Reading a nanobody's contacts on an anti-sigma factor antagonist

How does a small antibody domain hold a surface that is greasy in some places and polar in others? The target here is an anti-sigma factor antagonist from an unclassified Kitasatospora. Its site offers greasy side chains (L68, L72, L97, V100, V106), polar ones (S65, N69, T101, T103, Q93, Q105), two charges of opposite sign (D64, R96) and some exposed backbone. A binder must cover the grease without burying polar groups unpaired.

Target sequence: MSDTPGREIAAVVRETGTGPVIEVSGDLDIDQVDVLHAVFNQVLLRTPAPSVVLVDLWAVPFCDSSGLNELLRARLQAEQRGTLLALARPSRQVVRLLDVTGTDQVFEVTEGPPARSA

The binder is a nanobody, numbered sequentially along its chain, and three of its loops (CDR1, CDR2 and CDR3) face the target.

Starting nanobody sequence: EVQLVESGGGLVQPGGSLRLSCAASGRIDDVVRMGWYRQAPGKGRELVAGITVFIGLTGYADSVKGRFTISRDNAKNTLYLQMNSLRPEDTAVYYCAFVSLGFDGGDPYLHYYWGQGTLVTVSS

Modelled complex:
Amino acid sequence: MSDTPGREIAAVVRETGTGPVIEVSGDLDIDQVDVLHAVFNQVLLRTPAPSVVLVDLWAVPFCDSSGLNELLRARLQAEQRGTLLALARPSRQVVRLLDVTGTDQVFEVTEGPPARSA
Amino acid sequence: EVQLVESGGGLVQPGGSLRLSCAASGRIDDVVRMGWYRQAPGKGRELVAGITVFIGLTGYADSVKGRFTISRDNAKNTLYLQMNSLRPEDTAVYYCAFVSLGFDGGDPYLHYYWGQGTLVTVSS
């Protein structure tokens, strides 16, 4: 048994002083979309609406069209709530995807979320 | 072999309206954007209007904002351009494009499928 069982965690919410951070891991594709969608709803439908939400993509090596569509949907949902949704630490592949598709101007992109405390 | 077919072009007076349609003859996988481009005589091809497939975000050239509306049929890969308040400077061959997203070793790239074009002439 070389395969160690592990939880595949598509997205985890971390609370920070600047607001929620959604830490995404693994490939952003059709297999992750339903899980990521649920986490976006958990965060973006809060009362009161957060001012800023970061989506930390450090652990996302690959994003396809399904993943991109979910990020775009979340961005629209955030806009309807007055929330700034920003992408943090996208990989080279994700940066290329945003550039090639012309969606880099749709998102605020940052270098990283606040450091984890623990 | 997939072909895009435009229709709805023609001659119209200034201030008039036309509706362009574009249909694909078959399936194109992973279409991420659809758009209308135009090419006036002696000029390069320019983007007029685009729409993202998954969430329906639209974008327009400044010269057509408020006058043109892009839309698609959700059940079909059919793209429309409603053109209102037409002006002589809108005279051009209008092309539809379906843009598919592919990956080569994880590297994204775009592949454009083009129609043959439909002529729109705005003249008295």

Nothing here is measured in a laboratory: the structures are predicted, and each effect is judged by how favorable a prediction model finds the interface. Each candidate alters the parent sequence, meaning the best design so far.

Q: In CDR1, the binder's V32 brushes the target's S65; in CDR2, its F54 packs against S65 and N69. What do V32R and F54H do together?

A: The modelled interface deteriorates, and the parent sequence stays. The model settles on no reliable placement, so new contacts cannot be read. A likely reason is that both substitutions put polar or charged groups where greasy side chains had sat.

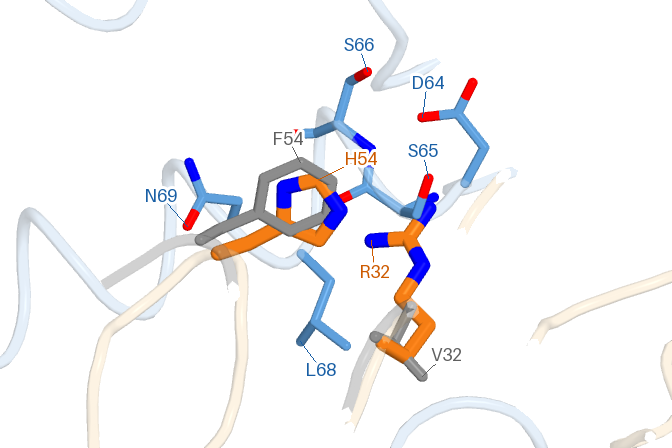
V32R and F54H near the target's S65 and N69, with old side chains in gray, new ones in orange and target residues in blue. These views use one predicted model apiece and draw its polar contacts as dashes; the description keeps to bonds found in a majority of the models.

Q: Now CDR3. F103 lies against the target's F62, D64 and L97, while Y109 lightly meets V100. What follows from F103I with Y109F?

A: Again the modelled interface deteriorates, and the parent is kept. No dependable contacts emerge. Isoleucine lacks the broad ring of phenylalanine, which may leave F62 and L97 less well covered, though the pair is not separated.

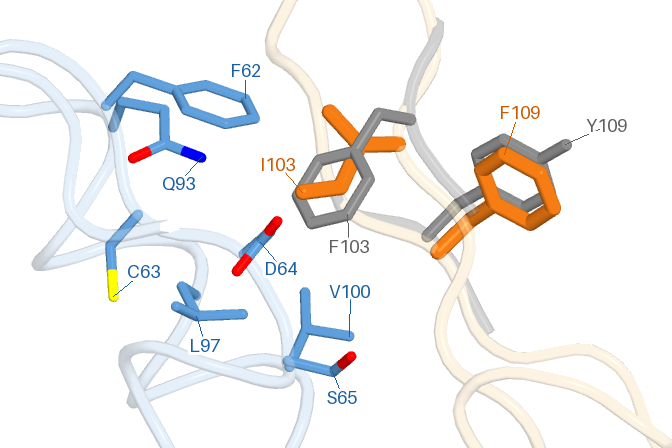
F103I and Y109F beside the target's F62, D64, L97 and V100.

Q: Suppose F103 keeps a ring but gains a hydroxyl, as F103Y, alongside V32S and L101G. V32 brushes the target's S65, and L101 packs on S65, L97 and T101. What happens?

A: This candidate is set aside, because the modelled interface deteriorates. Its pose is too uncertain to give contacts. Glycine has no side chain to replace leucine's greasy one, which probably hurts, but three substitutions share the result.

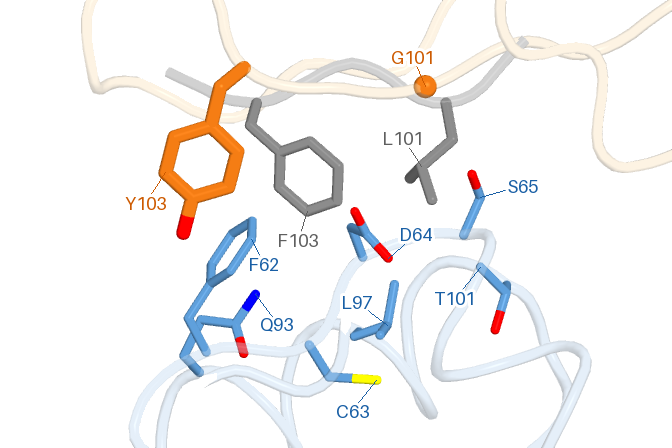
L101G and F103Y, laid onto the parent's pose, near the target's F62, D64, L97 and T101.

Q: Neither I28 in CDR1 nor T52 in CDR2 holds a steady contact with the target. Can I28L and T52L matter?

A: The modelled interface improves greatly, and both substitutions are carried forward. L52 now packs on the target's G102, while L28 still touches nothing steadily. Elsewhere, R33 hydrogen-bonds to the backbone of V100, F54 reaches T101 and I55 reaches V106. Leucine's larger greasy surface at 52 plausibly helps, but the pair arrives together.

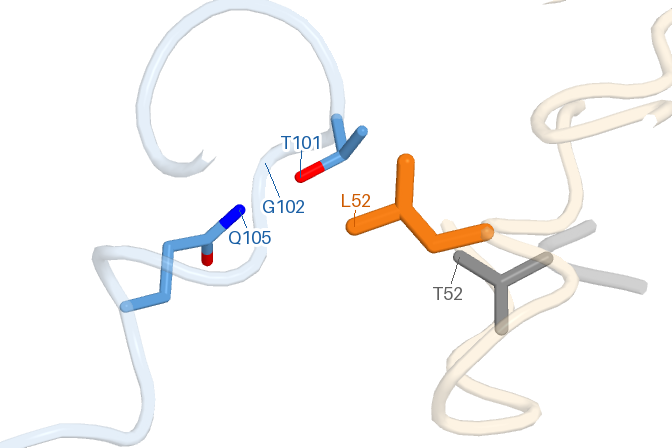
T52L near the target's T101, G102 and Q105, with the old binder laid onto the new pose.

Q: The side chain of R33 now bonds to the backbone of the target's V100, and P108 in CDR3 packs on R96, L97 and V100. What do R33L and P108K do?

A: There is a large loss: the modelled interface deteriorates sharply, and the parent remains. The new placement is unreliable. Leucine cannot make arginine's hydrogen bond, and lysine brings positive charge near the target's R96; either could contribute.

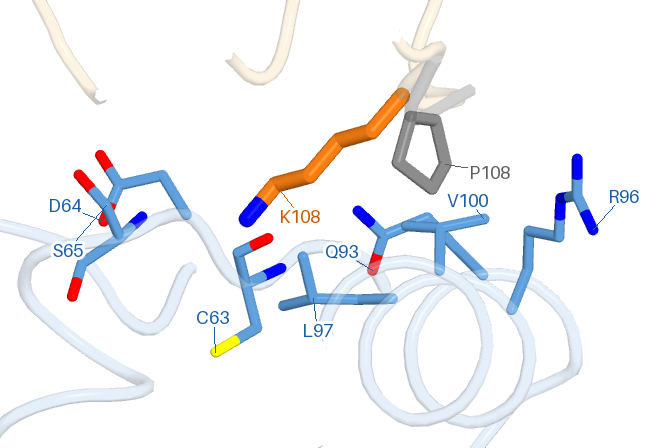
P108K, laid onto the parent's pose, near the target's R96, L97 and V100.

Q: L52 packs on the target's G102, I55 on L72 and V106, and the backbone of G106 bonds to Q93. What of L52Q, I55P and G106Y?

A: The modelled interface deteriorates, so none of the three is kept. Y106 retains the backbone bond and adds packing on P61, F62 and Q93. But Q52 only grazes T101 and T103, P55 only grazes L76, and R33 loses its bond to V100. Weaker greasy packing in CDR2 may outweigh the tyrosine's gains.

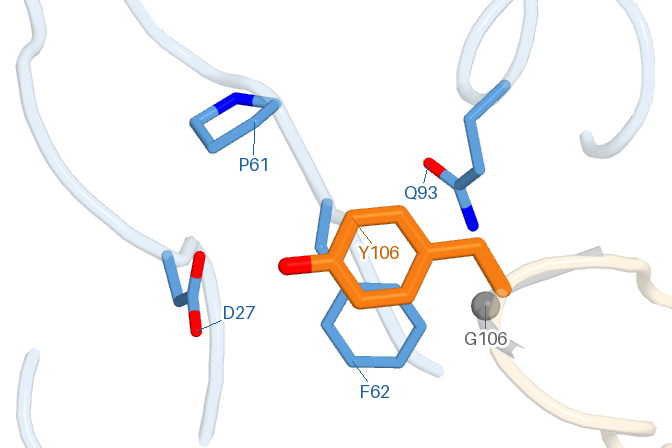
G106Y beside the target's P61, F62 and Q93.

Q: D30 in CDR1 hydrogen-bonds to the target's S65. F54 packs on S65, L68, N69, L72, T101 and T103, and L101 on L97. What if they become D30E, F54Y and L101G?

A: The parent sequence survives, as the modelled interface deteriorates sharply. The candidate's contacts cannot be trusted. Glycine again removes a greasy side chain, a plausible part of the loss, while the shares of E30 and Y54 stay unknown.

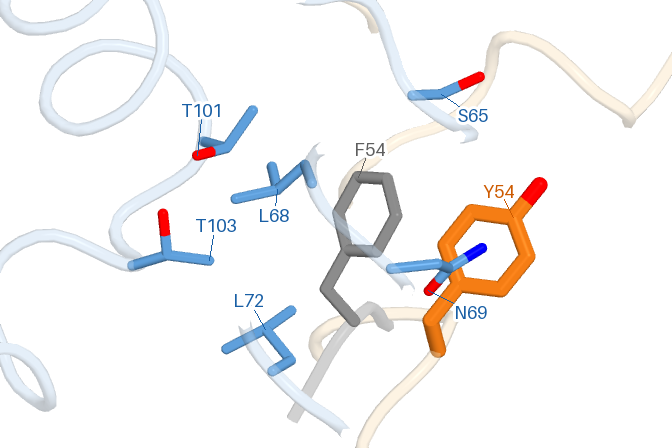
F54Y, laid onto the parent's pose, among the target's S65, L68, N69, L72, T101 and T103.

Q: Consider R33Y, F54S and F103V. R33 bonds to the backbone of V100, F54 covers the same six target residues, and F103 packs on F62, D64 and L97. What now?

A: Sharply, the modelled interface deteriorates, and nothing is carried forward. No firm pose appears. Serine and valine are both smaller than phenylalanine, so lost greasy coverage is a reasonable inference.

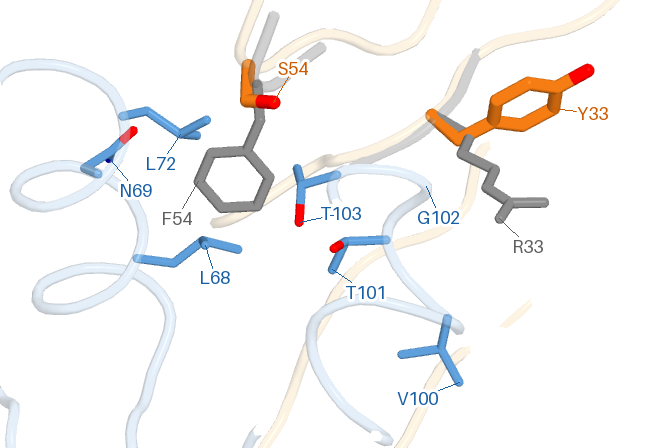
R33Y and F54S, laid onto the parent's pose, near the target's L68, L72, V100 and T101.

Q: Would another greasy side chain serve at 54? The candidate carries F54I, with F54 still on its six target residues, and L110F in CDR3, where L110 packs on V100.

A: The modelled interface deteriorates by a wide margin, leaving the parent in place. With the pose unresolved, the contacts do not explain why. Being greasy is evidently not enough in this pairing; shape may matter too.

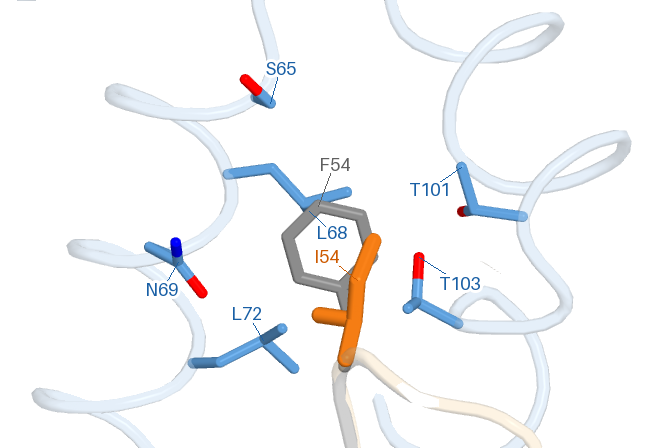
F54I, laid onto the parent's pose, near the target's L68, N69, L72 and T101.

Q: I55 packs on the target's L72 and V106, and L110 on V100. What do I55S and L110Y bring?

A: A steep decline: the modelled interface deteriorates, and the parent holds. The binder's placement is uncertain. Small, polar serine is a poor match for greasy L72 and V106, though Y110 may share the blame.

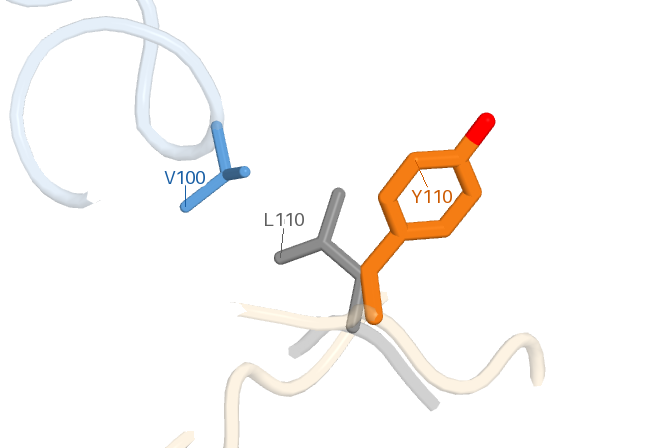
L110Y, laid onto the parent's pose, beside the target's V100.

Q: What does positive charge do in CDR3? F103R replaces a ring packed on the target's F62, D64 and L97, and L110K replaces a leucine on V100.

A: The modelled interface deteriorates sharply, and both substitutions are dropped. The model finds no trustworthy arrangement. R103 could in principle attract D64, but charge suits the greasy neighbors F62, L97 and V100 badly, which may dominate.

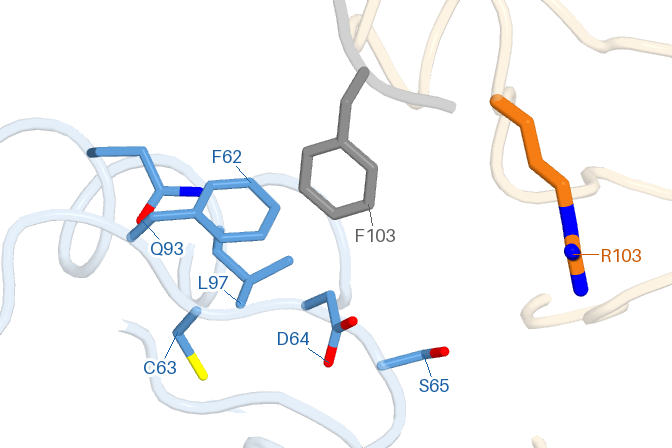
F103R, laid onto the parent's pose, near the target's F62, D64 and L97.

Q: R33 bonds to the backbone of V100, and L101 packs on L97. How does a candidate with R33Y and L101I fare?

A: The modelled interface deteriorates, and the parent stands. Here the contacts are readable. Y33 has no steady target contact, and I101 only skims S65, L97, V100 and T101. I55 gains T103, but F54 loses T101 and P108 loses L97. The missing arginine bond is a likely cost.

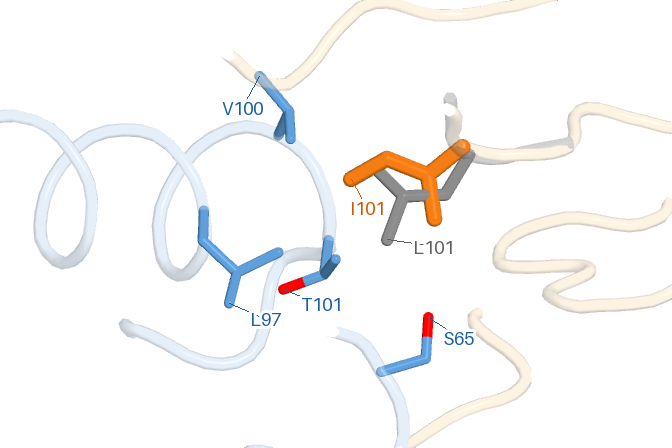
L101I beside the target's S65, L97, V100 and T101.

Q: In CDR2, L57 lightly touches the target's Q105; in CDR3, L110 packs on V100. What do L57R and L110P do?

A: The modelled interface improves, and both substitutions join the parent sequence. R57 hydrogen-bonds to Q105, and P110 still packs on V100. R33 adds a bond to the backbone of D99, L101 reaches V100 and P108 reaches Q93. In exchange, D30 loses S65, F103 loses L97 and P108 loses V100. A polar partner for polar Q105 is a sensible explanation, not an isolated one.

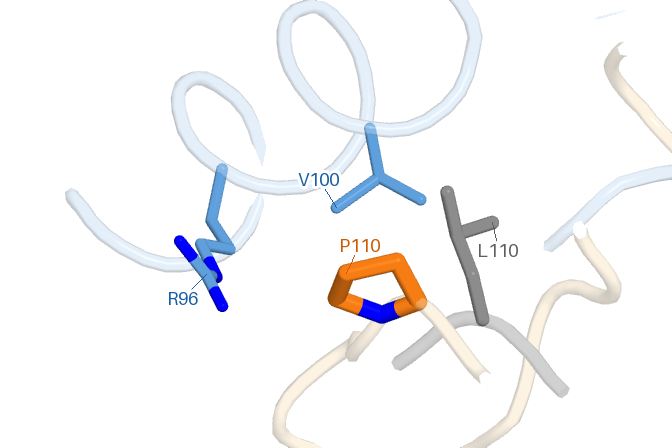
L110P near the target's R96 and V100.

Q: I55 now packs on the target's V106, and Y109 lightly touches R96 and V100. What comes of I55S and Y109W?

A: The parent is retained, for the modelled interface deteriorates sharply. No settled contacts can be reported. Serine again offers little to greasy V106, though W109's bulk could also be at fault.

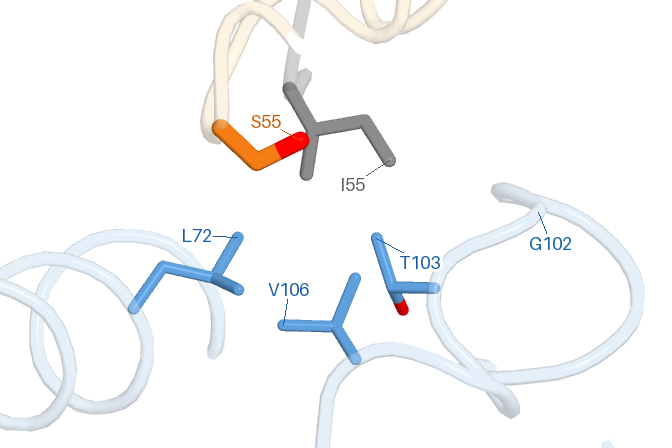
I55S near the target's L72, G102, T103 and V106.

Q: F54 packs on S65, L68, N69, L72, T101 and T103, while P110 packs on V100. What do F54L and P110K do?

A: Once more the modelled interface deteriorates sharply, and neither substitution is kept. L54 holds only L68, N69 and L72. K110 still packs on V100, and F103 regains L97, but L101 loses V100 and P108 loses Q93. A charged lysine against greasy V100 may be costly; this candidate cannot separate it from F54L.

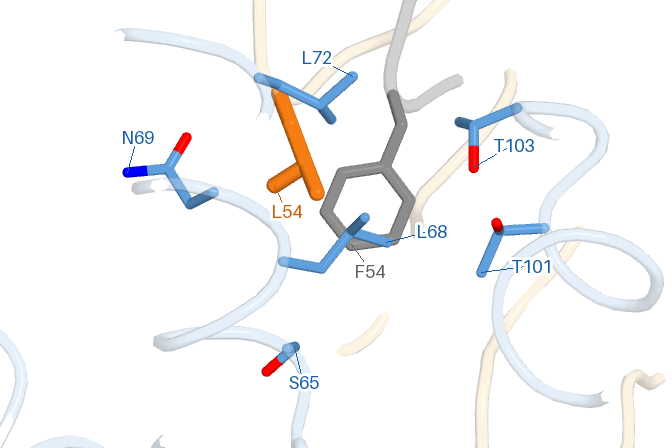
F54L among the target's S65, L68, N69, L72, T101 and T103.

Q: F54L returns in different company, with D29S in CDR1 and G56N in CDR2. D29 and G56 have no steady target contact, and F54 has its usual six. What changes?

A: The modelled interface improves, and all three substitutions are carried forward. L54 packs on L68, L72, T101 and T103, giving up S65 and N69. S29 and N56 still make no steady contact. The contacts do not explain the gain, but they show that leucine can serve at 54.

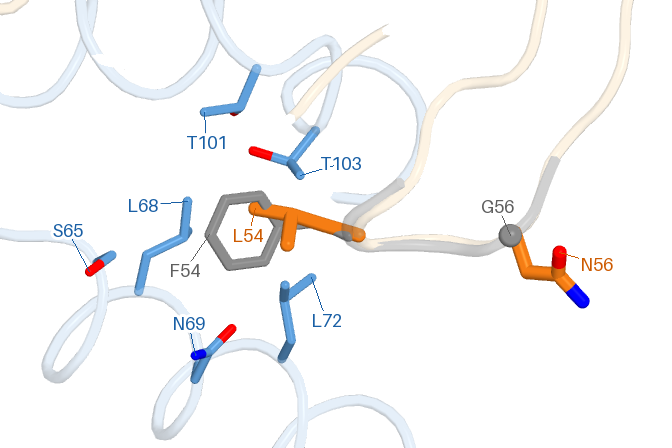
F54L and G56N near the target's S65, L68, N69, L72, T101 and T103.

Q: L101 packs on the target's L97, V100 and T101, and Y109 lightly touches V100. What do L101Y and Y109L do?

A: The modelled interface deteriorates sharply, so the parent sequence stays. Y101 keeps all three packing partners, and its backbone adds hydrogen bonds to S65. Yet the pose shifts: R33 loses its bonds to the backbone of D99 and V100, L52 loses G102, and L109 has no steady contact. Tyrosine's extra bulk may force the shift.

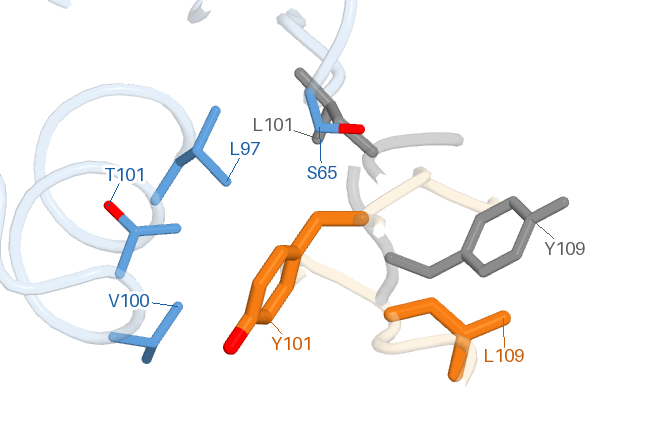
L101Y and Y109L near the target's S65, L97, V100 and T101, with the old binder laid onto the new pose.

The best design overall is therefore the parent sequence that enters that last comparison. It differs from the start by I28L, D29S, T52L, F54L, G56N, L57R and L110P, and its modelled interface is far better, though predicted with only moderate confidence.

Final nanobody sequence: EVQLVESGGGLVQPGGSLRLSCAASGRLSDVVRMGWYRQAPGKGRELVAGILVLINRTGYADSVKGRFTISRDNAKNTLYLQMNSLRPEDTAVYYCAFVSLGFDGGDPYPHYYWGQGTLVTVSS

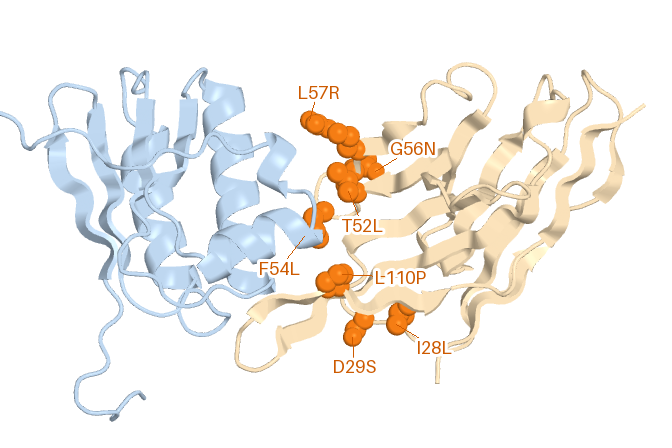
The whole final complex, with the target in pale blue, the binder in pale orange and the side chains that differ from the start as orange spheres.

What does this target want from a binder? In CDR1, the predictions favor arginine at 33, bonding to the backbone of D99 and V100; leucine and tyrosine there appear only in losing candidates. In CDR2, they favor leucine at 52 near G102, isoleucine at 55 against T103 and V106, and arginine at 57 for Q105. Position 54 accepts phenylalanine or leucine over L68 and L72, while histidine, tyrosine, serine and isoleucine all appear in losses.

In CDR3, the favored set is leucine at 101 on L97, V100 and T101, phenylalanine at 103 on F62, D64 and L97, and glycine at 106, whose backbone bonds to Q93. Proline suits 108, on Q93, R96 and L97, and either leucine or proline serves at 110 on V100. The predictions advise against small or polar replacements at 55, glycine at 101, and lysine at 108 or 110. Every candidate combines substitutions, so these are patterns to test one position at a time, not settled rules.